User: The target is a DUF559 domain-containing protein from Pseudomonadota: MPTWNPRNTKRARKLRNTATPAEQRLWQHLSRSQPGAKFSRQMPVGPWYADFLCRELKLVIELDGFSHDVQPDRDERRDADLRELGYHVLHFTNADVMNNTEGVVIAIQRKIADLRGLK

The starting nanobody, numbered sequentially along its chain, is: QVQLVETGGGLVQPGGSLRLSCTASGFTFDNYSMNWVRQAPGKGLEWLSGIHGYGAITYYVDSVKGRFTISRDNAKNTLYLQMNSLQPDDTAVYFCARPHGFAPGSIDGLGYWGQGTQVTVSS

Predicted starting complex, target first:
């Protein structure tokens, strides 16, 4: 195994199939179409996994830790790949979800309205 | 290429107000948090405020809470800082900045900066 490979680390994390506290907290607000659109968890999109996906709107929501700042070019490439496949991506930190859940939900609702052409 | 251009600085009396603007180009504006940072004469950089790309999540350093309001208009690719109750200690060059990544950043995580706009608070 190479001494450093961010792709292998990310794949191992996804294979553990455990929800973080932030993922659990946000799901409490996204499930059952509560924000006005249906979301699914841990969905494949091309070669990537989405933390949350609204298929109707092609909207991906990603919960990021601060450590990913070590690899900004890879993060931008991932988002570019998703956008080339026609997806829209919103990013939040785990801290945003845990410390300001209401603000995260409002931001998601605004993006949904924007994608639907609503005010 | 990423460009950030600040406007709206100037001379104001203590207790006065200014509104700074930052016009962004060269990237998808609403995908990124945006930040205001200032540098007083002879001092280091001080992060002041940040705002998430799509909304209601804002951050402030304690010294400006209640006086400064960050906002953005994604349709105009523009970031704002409304500054009220200005005091001489607020005299600084004010920078608009975007992080390397997508999360709101500290100064260490800010990869793209404007040229800055001077704010001077003096009698």
């Amino acid at each position: 195994m190479p001494t450093w490979n961010p792709r292998n680390t990310k794949r191992a994390r996804k294979l553990r199939n455990t929800a973080t506290p932030a993922e659990q907290r946000l799901w409490q607000h996204l499930s059952r179409s509560q924000p006005g659109a249906k979301f699914s968890r841990q969905m494949p999109v091309g070669p990537w996994y989405a933390d949350f996906l609204c298929r109707e709107l092609k909207l991906v929501i990603e919960l990021d830790g601060f450590s990913h700042d070590v690899q900004p070019d890879r993060d931008e490439r991932r988002d570019a790949d998703l956008r080339e496949l026609g997806y829209h991506v919103l990013h939040f930190t785990n801290a945003d979800v845990m410390n300001n859940t209401e603000g995260v939900v409002i931001a998601i609702q605004r993006k949904i309205a924007d994608l639907r052409g609503l005010k | 290429q990423v460009q950030l251009v600040e406007t709206g600085g100037g001379l104001v009396q203590p207790g006065g107000s200014l509104r700074l603007s930052c016009t962004a180009s060269g990237f998808t504006f609403d995908n990124y948090s945006m930040n205001w940072v200032r540098q007083a004469p002879g001092k280091g950089l001080e992060w002041l405020s940040g705002i998430h790309g799509y909304g209601a999540i804002t951050y402030y350093v304690d010294s400006v809470k209640g006086r400064f309001t960050i906002s953005r208009d994604n349709a105009k690719n523009t970031l704002y800082l409304q500054m009220n109750s200005l005091q001489p200690d607020d005299t600084a060059v004010y920078f608009c900045a975007r992080p390397h990544g997508f999360a709101p950043g500290s100064i260490d995580g800010l990869g793209y900066w404007g040229q800055g706009t001077q704010v001077t608070v003096s009698s």

All structures and binding outcomes here are computed predictions, not measurements.

What does the nanobody mutation p.Tyr54Asp do?

Expert: Tyr54, in CDR2, lies against the target's Leu90, Ala107, Arg110, Lys111 and Asp114, and hydrogen-bonds to Asp114. Predicted binding is far weaker with aspartate. The variant has no reliable pose, probably because it loses the ring's broad packing and brings a negative charge toward Asp114.

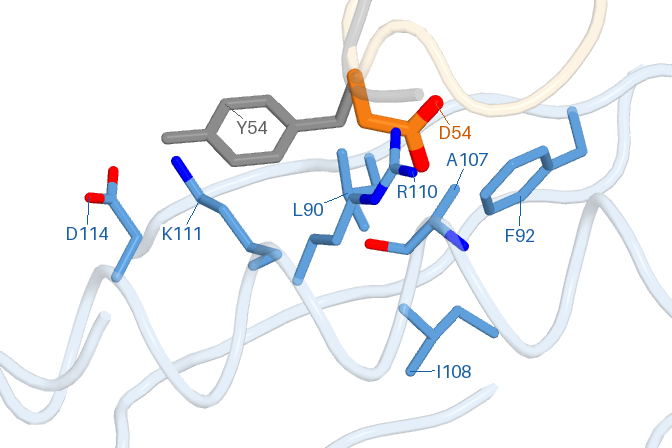
p.Tyr54Asp is overlaid on the earlier pose, with the old side chain gray, the new one orange and target residues, including Leu90, Arg110 and Asp114, blue. Here and below, any dashes link polar atoms that lie close in one sampled model; the text follows the consensus of the predictions, so the two can differ.

User: What about p.Ile57Leu with p.Arg98Glu?

Expert: Ile57 in CDR2 rests on the target's Phe92, Asp96, Gly103 and Val104, while Arg98 in CDR3 forms a salt bridge with its Glu76. The pair is predicted to weaken binding greatly, leaving the placement uncertain. Glutamate may repel Glu76 and leucine's different branching may fit poorly, but their effects cannot be separated.

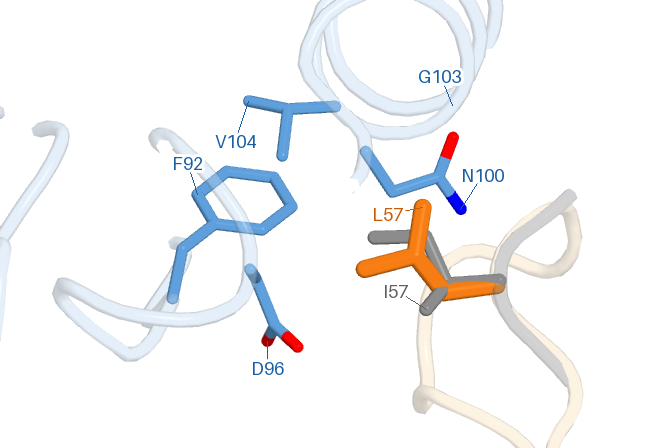
p.Ile57Leu is overlaid on the earlier pose beside target Phe92, Asp96 and Val104.

User: How does p.Tyr32Gly fare?

Expert: Tyr32, in CDR1, has no consistent contact with the target. The variant comes out behind in the prediction, with no dependable pose. Lost contacts do not explain this, though glycine might loosen the loop.

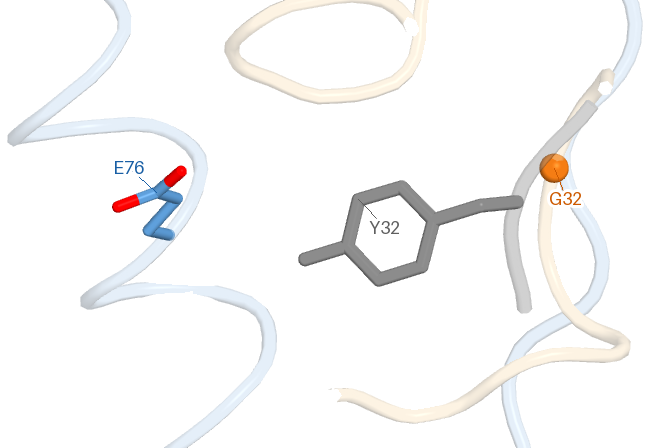
p.Tyr32Gly is shown with target Glu76.

User: And p.Gly55Trp with p.Ile57Thr?

Expert: In CDR2, Gly55 grazes the target's Arg110, and Ile57 covers the patch around its Phe92 and Val104. Predicted affinity falls sharply, and no clear binding mode emerges. Tryptophan could crowd the turn, or the smaller, polar threonine could cover that patch poorly.

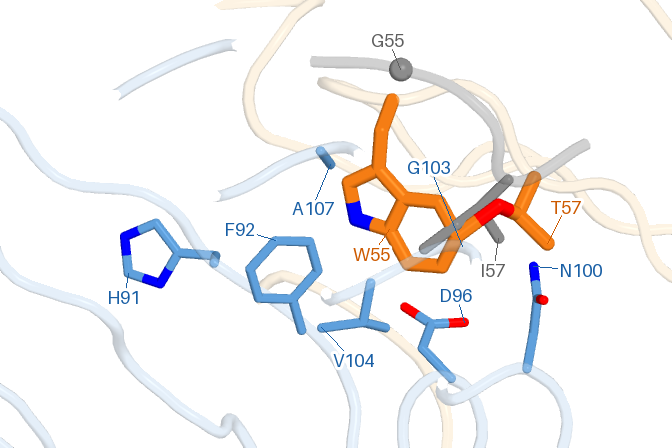
p.Gly55Trp and p.Ile57Thr appear with target Phe92, Val104 and Ala107.

User: What happens with p.Gly53Asp and p.Tyr59Lys?

Expert: Both lie in CDR2. Gly53 makes no lasting contact, while Tyr59 leans on and hydrogen-bonds to the target's Asp96. Together the mutations are predicted to strengthen binding, so this variant replaces the start as the working design. Lys59 forms a salt bridge with Asp96, and Asp53 just brushes the target's Leu90. The charge pair may help, but either mutation could be responsible.

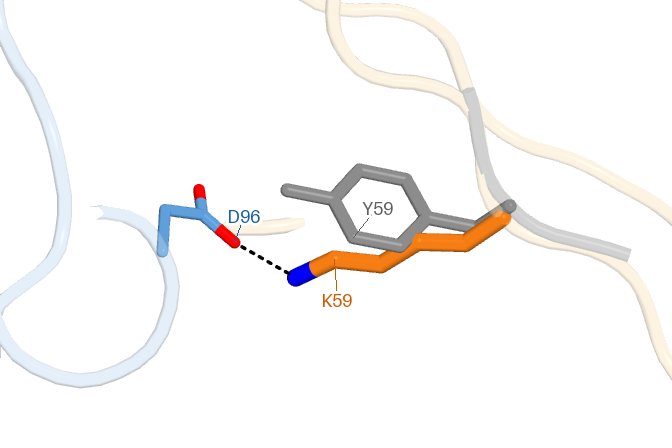
p.Tyr59Lys is shown with target Asp96.

User: From there, what do p.Lys59Tyr and p.Pro104His do?

Expert: Lys59 holds that salt bridge, and Pro104 in CDR3 sits against the target's Thr93. Predicted affinity rises, and the working design now carries Asp53, Tyr59 and His104. Tyrosine regains its hydrogen bond and packing with Asp96, while histidine keeps the contact with Thr93. Histidine may fit there better, although this pair alone cannot show it.

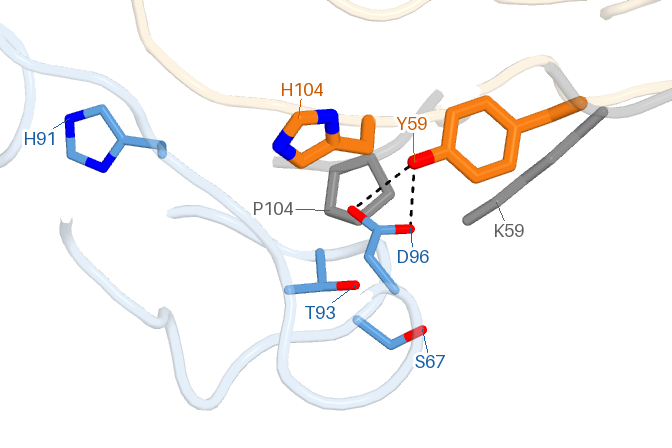
p.Lys59Tyr and p.Pro104His appear with target Ser67, His91, Thr93 and Asp96.

User: What about p.His104Pro alone?

Expert: His104 rests on the target's Thr93. With proline back, predicted binding is much weaker than for the working design. Proline makes no steady contact here, and this single change suggests that histidine drives the preceding gain, perhaps by meeting Thr93 without constraining the backbone.

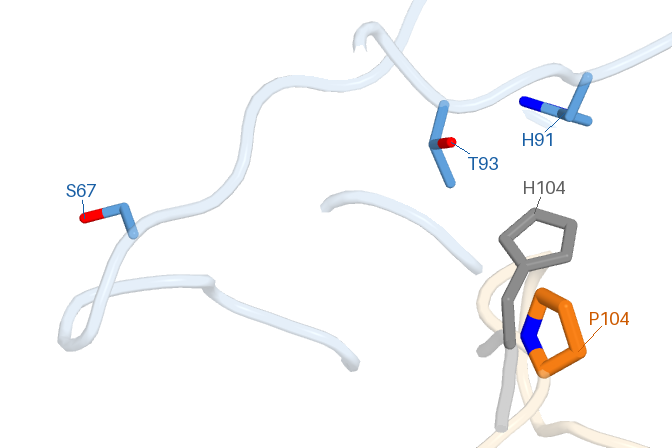
p.His104Pro is shown with target Ser67, His91 and Thr93.

User: And p.Ala103Ser combined with p.His104Pro?

Expert: Ala103 in CDR3 has no regular partner on the target, whereas His104 has Thr93. This variant comes out far behind in the prediction and cannot be placed reliably. Losing histidine is probably sufficient, so serine's own effect is unclear.

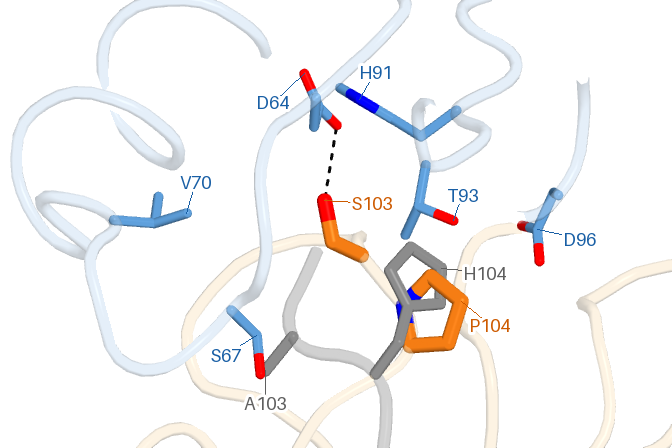
p.Ala103Ser and p.His104Pro appear with target Asp64, His91 and Thr93.

User: How about p.His104Ser with p.Gly105Arg?

Expert: His104 touches the target's Thr93, while its CDR3 neighbour Gly105 has no stable contact. Predicted affinity falls steeply, and the pose is unresolved. Serine may be too small to replace the ring, and arginine could disturb a turn that needs glycine.

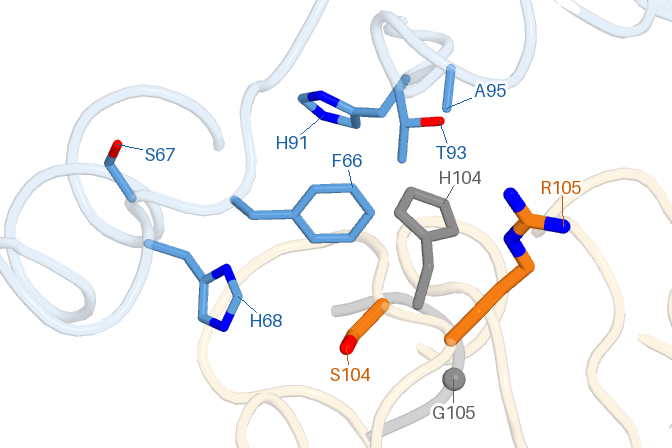
p.His104Ser and p.Gly105Arg appear with target Phe66, Ser67 and Thr93.

User: What does p.His104Gly give?

Expert: It removes the side chain lying on the target's Thr93, and is predicted to weaken binding greatly. No convincing pose remains. Since both flexible glycine and rigid proline fall short, the histidine side chain itself likely matters more than backbone freedom.

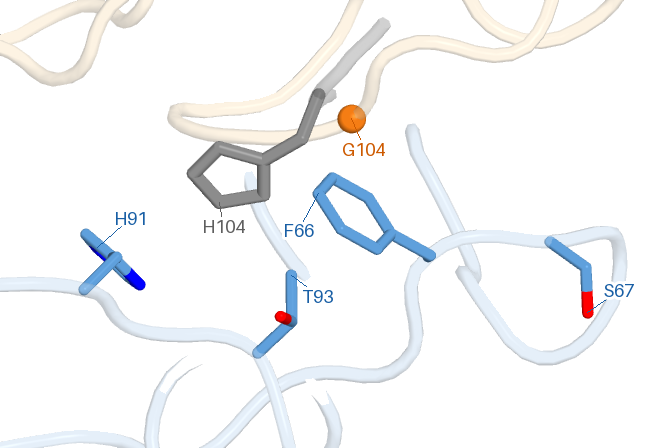
p.His104Gly is shown with target Phe66, Ser67, His91 and Thr93.

User: What about p.Gly101Pro with p.Phe102Arg?

Expert: In the working design's CDR3, Gly101 skims the target's Glu76, and Phe102 presses against its Asp75, Asp79 and His91. Predicted binding is far weaker, with no trustworthy pose. Although arginine might suit the acidic surroundings, losing the aromatic ring or stiffening the loop with proline could outweigh that.

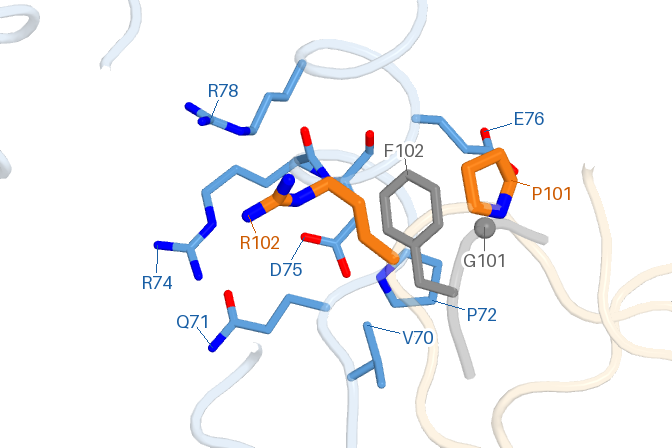
p.Gly101Pro and p.Phe102Arg are overlaid on the earlier pose near target Pro72, Asp75 and Glu76.

User: How does p.Ile57Asp compare?

Expert: Ile57 still covers the target's Phe92, Asp96, Gly103 and Val104. The variant lands far behind in the prediction and has no settled pose. Burying a carboxylate on a mostly nonpolar patch, next to the negative Asp96, is probably costly.

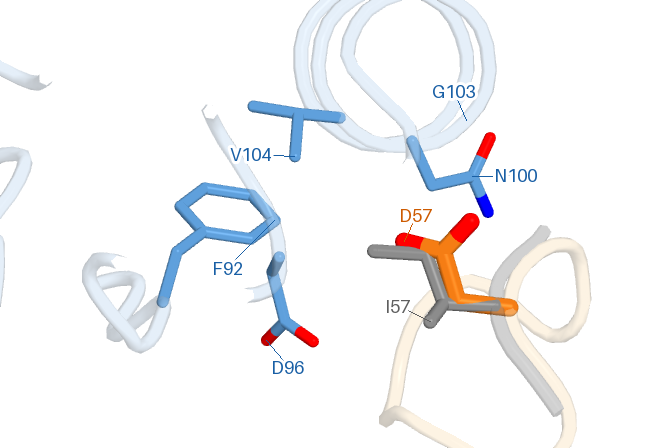
p.Ile57Asp is overlaid on the earlier pose beside target Phe92, Asp96 and Val104.

User: And p.His52Phe with p.Gly105Asn?

Expert: His52 in CDR2 hydrogen-bonds to the backbone of the target's His91 and lies against its Phe92. Gly105 has no consistent partner. Predicted affinity falls a long way, and the placement becomes uncertain. Phenylalanine cannot make that hydrogen bond, a plausible cause, but replacing the glycine may also contribute.

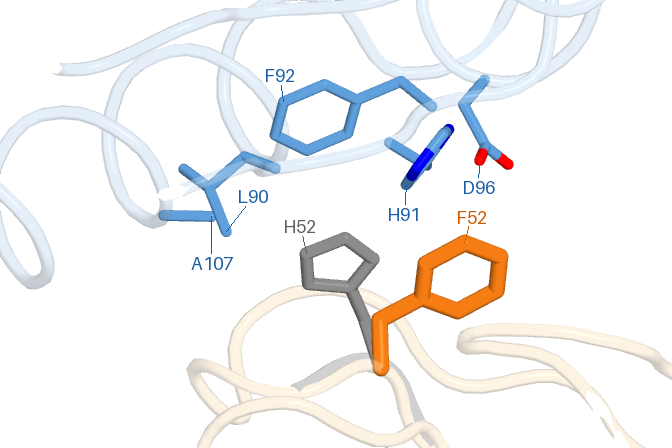
p.His52Phe is overlaid on the earlier pose beside target Leu90, His91 and Phe92.

User: What comes of p.Asn31Glu with p.Phe102Leu?

Expert: Asn31 in CDR1 touches the target's Arg83, and Phe102 meets its Asp75, Asp79 and His91. Predicted binding is much weaker. Yet Glu31 forms salt bridges with the target's Arg83 and Lys111, and both hydrogen-bonds to and rests on its His88. The binder's Tyr32 and His100 also gain hydrogen bonds, to target Arg83 and Glu76 respectively. Leu102 contacts the target's Asp64 and Asp75 but not His91. Lost aromatic packing may outweigh the polar gains, though neither mutation is tested alone.

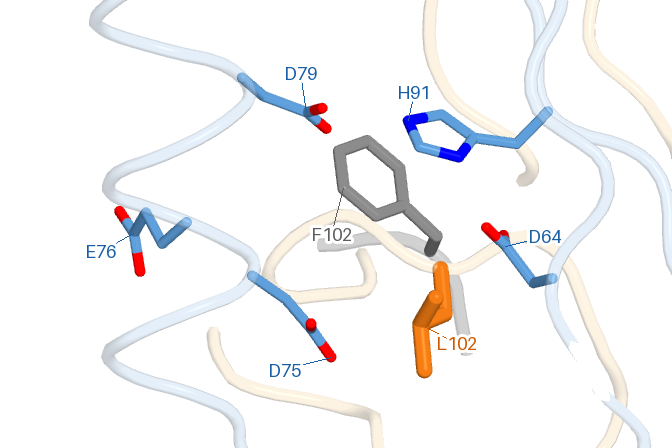
p.Phe102Leu is shown with target Asp64, Asp75, Asp79 and His91.

User: What does p.Asp30Ser do?

Expert: Asp30, in CDR1, sits near the target's Asp114, which is also negative. The variant comes out ahead in the prediction and becomes the working design. Serine makes no steady contact, so the gain likely comes from relieving repulsion.

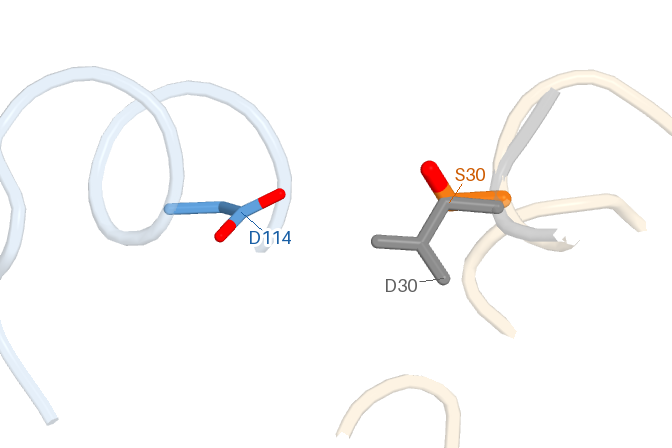
p.Asp30Ser is shown with target Asp114.

User: Which design is best overall?

Expert: The best carries p.Asp30Ser, p.Gly53Asp and p.Pro104His. Its predicted binding is far stronger than the start's, with moderate confidence in the modelled interface.

Its sequence is: QVQLVETGGGLVQPGGSLRLSCTASGFTFSNYSMNWVRQAPGKGLEWLSGIHDYGAITYYVDSVKGRFTISRDNAKNTLYLQMNSLQPDDTAVYFCARPHGFAHGSIDGLGYWGQGTQVTVSS

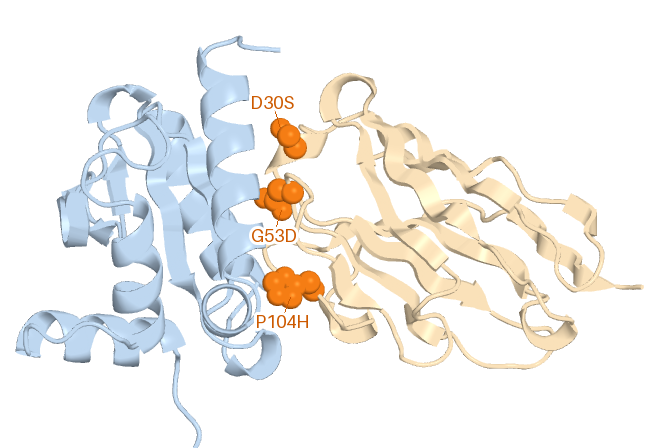
The final complex shows the target in pale blue, the binder in pale orange and side chains that differ from the start as orange spheres.

User: What does this target want from a binder?

Expert: The predictions favor a CDR2 that covers the target's strand at Leu90 to Phe92 and its helix from Gly103 to Asp114. On the binder, that means a large, hydrogen-bonding aromatic at Tyr54, nonpolar packing from Ala56 and Ile57, and a polar ring at His52 to reach the strand's backbone. Tyr59 partners the target's Asp96, as lysine also can. The binder's Asp53 is retained, but its own contribution is unknown.

In CDR3, they favor histidine at 104 against the target's Thr93, and probably an aromatic Phe102 against its His91. Support for the binder's His52 and Phe102 is less direct, since both change only in paired mutations.

Avoid acidic side chains at binder positions 30, 54 and 57, near the target's Asp114 or Asp96, and probably at 98, near its Glu76. Be cautious about replacing the binder's Tyr32 or its glycines at 55, 101 and 105, which may shape the loops despite little contact. Added salt bridges alone do not guarantee stronger predicted binding.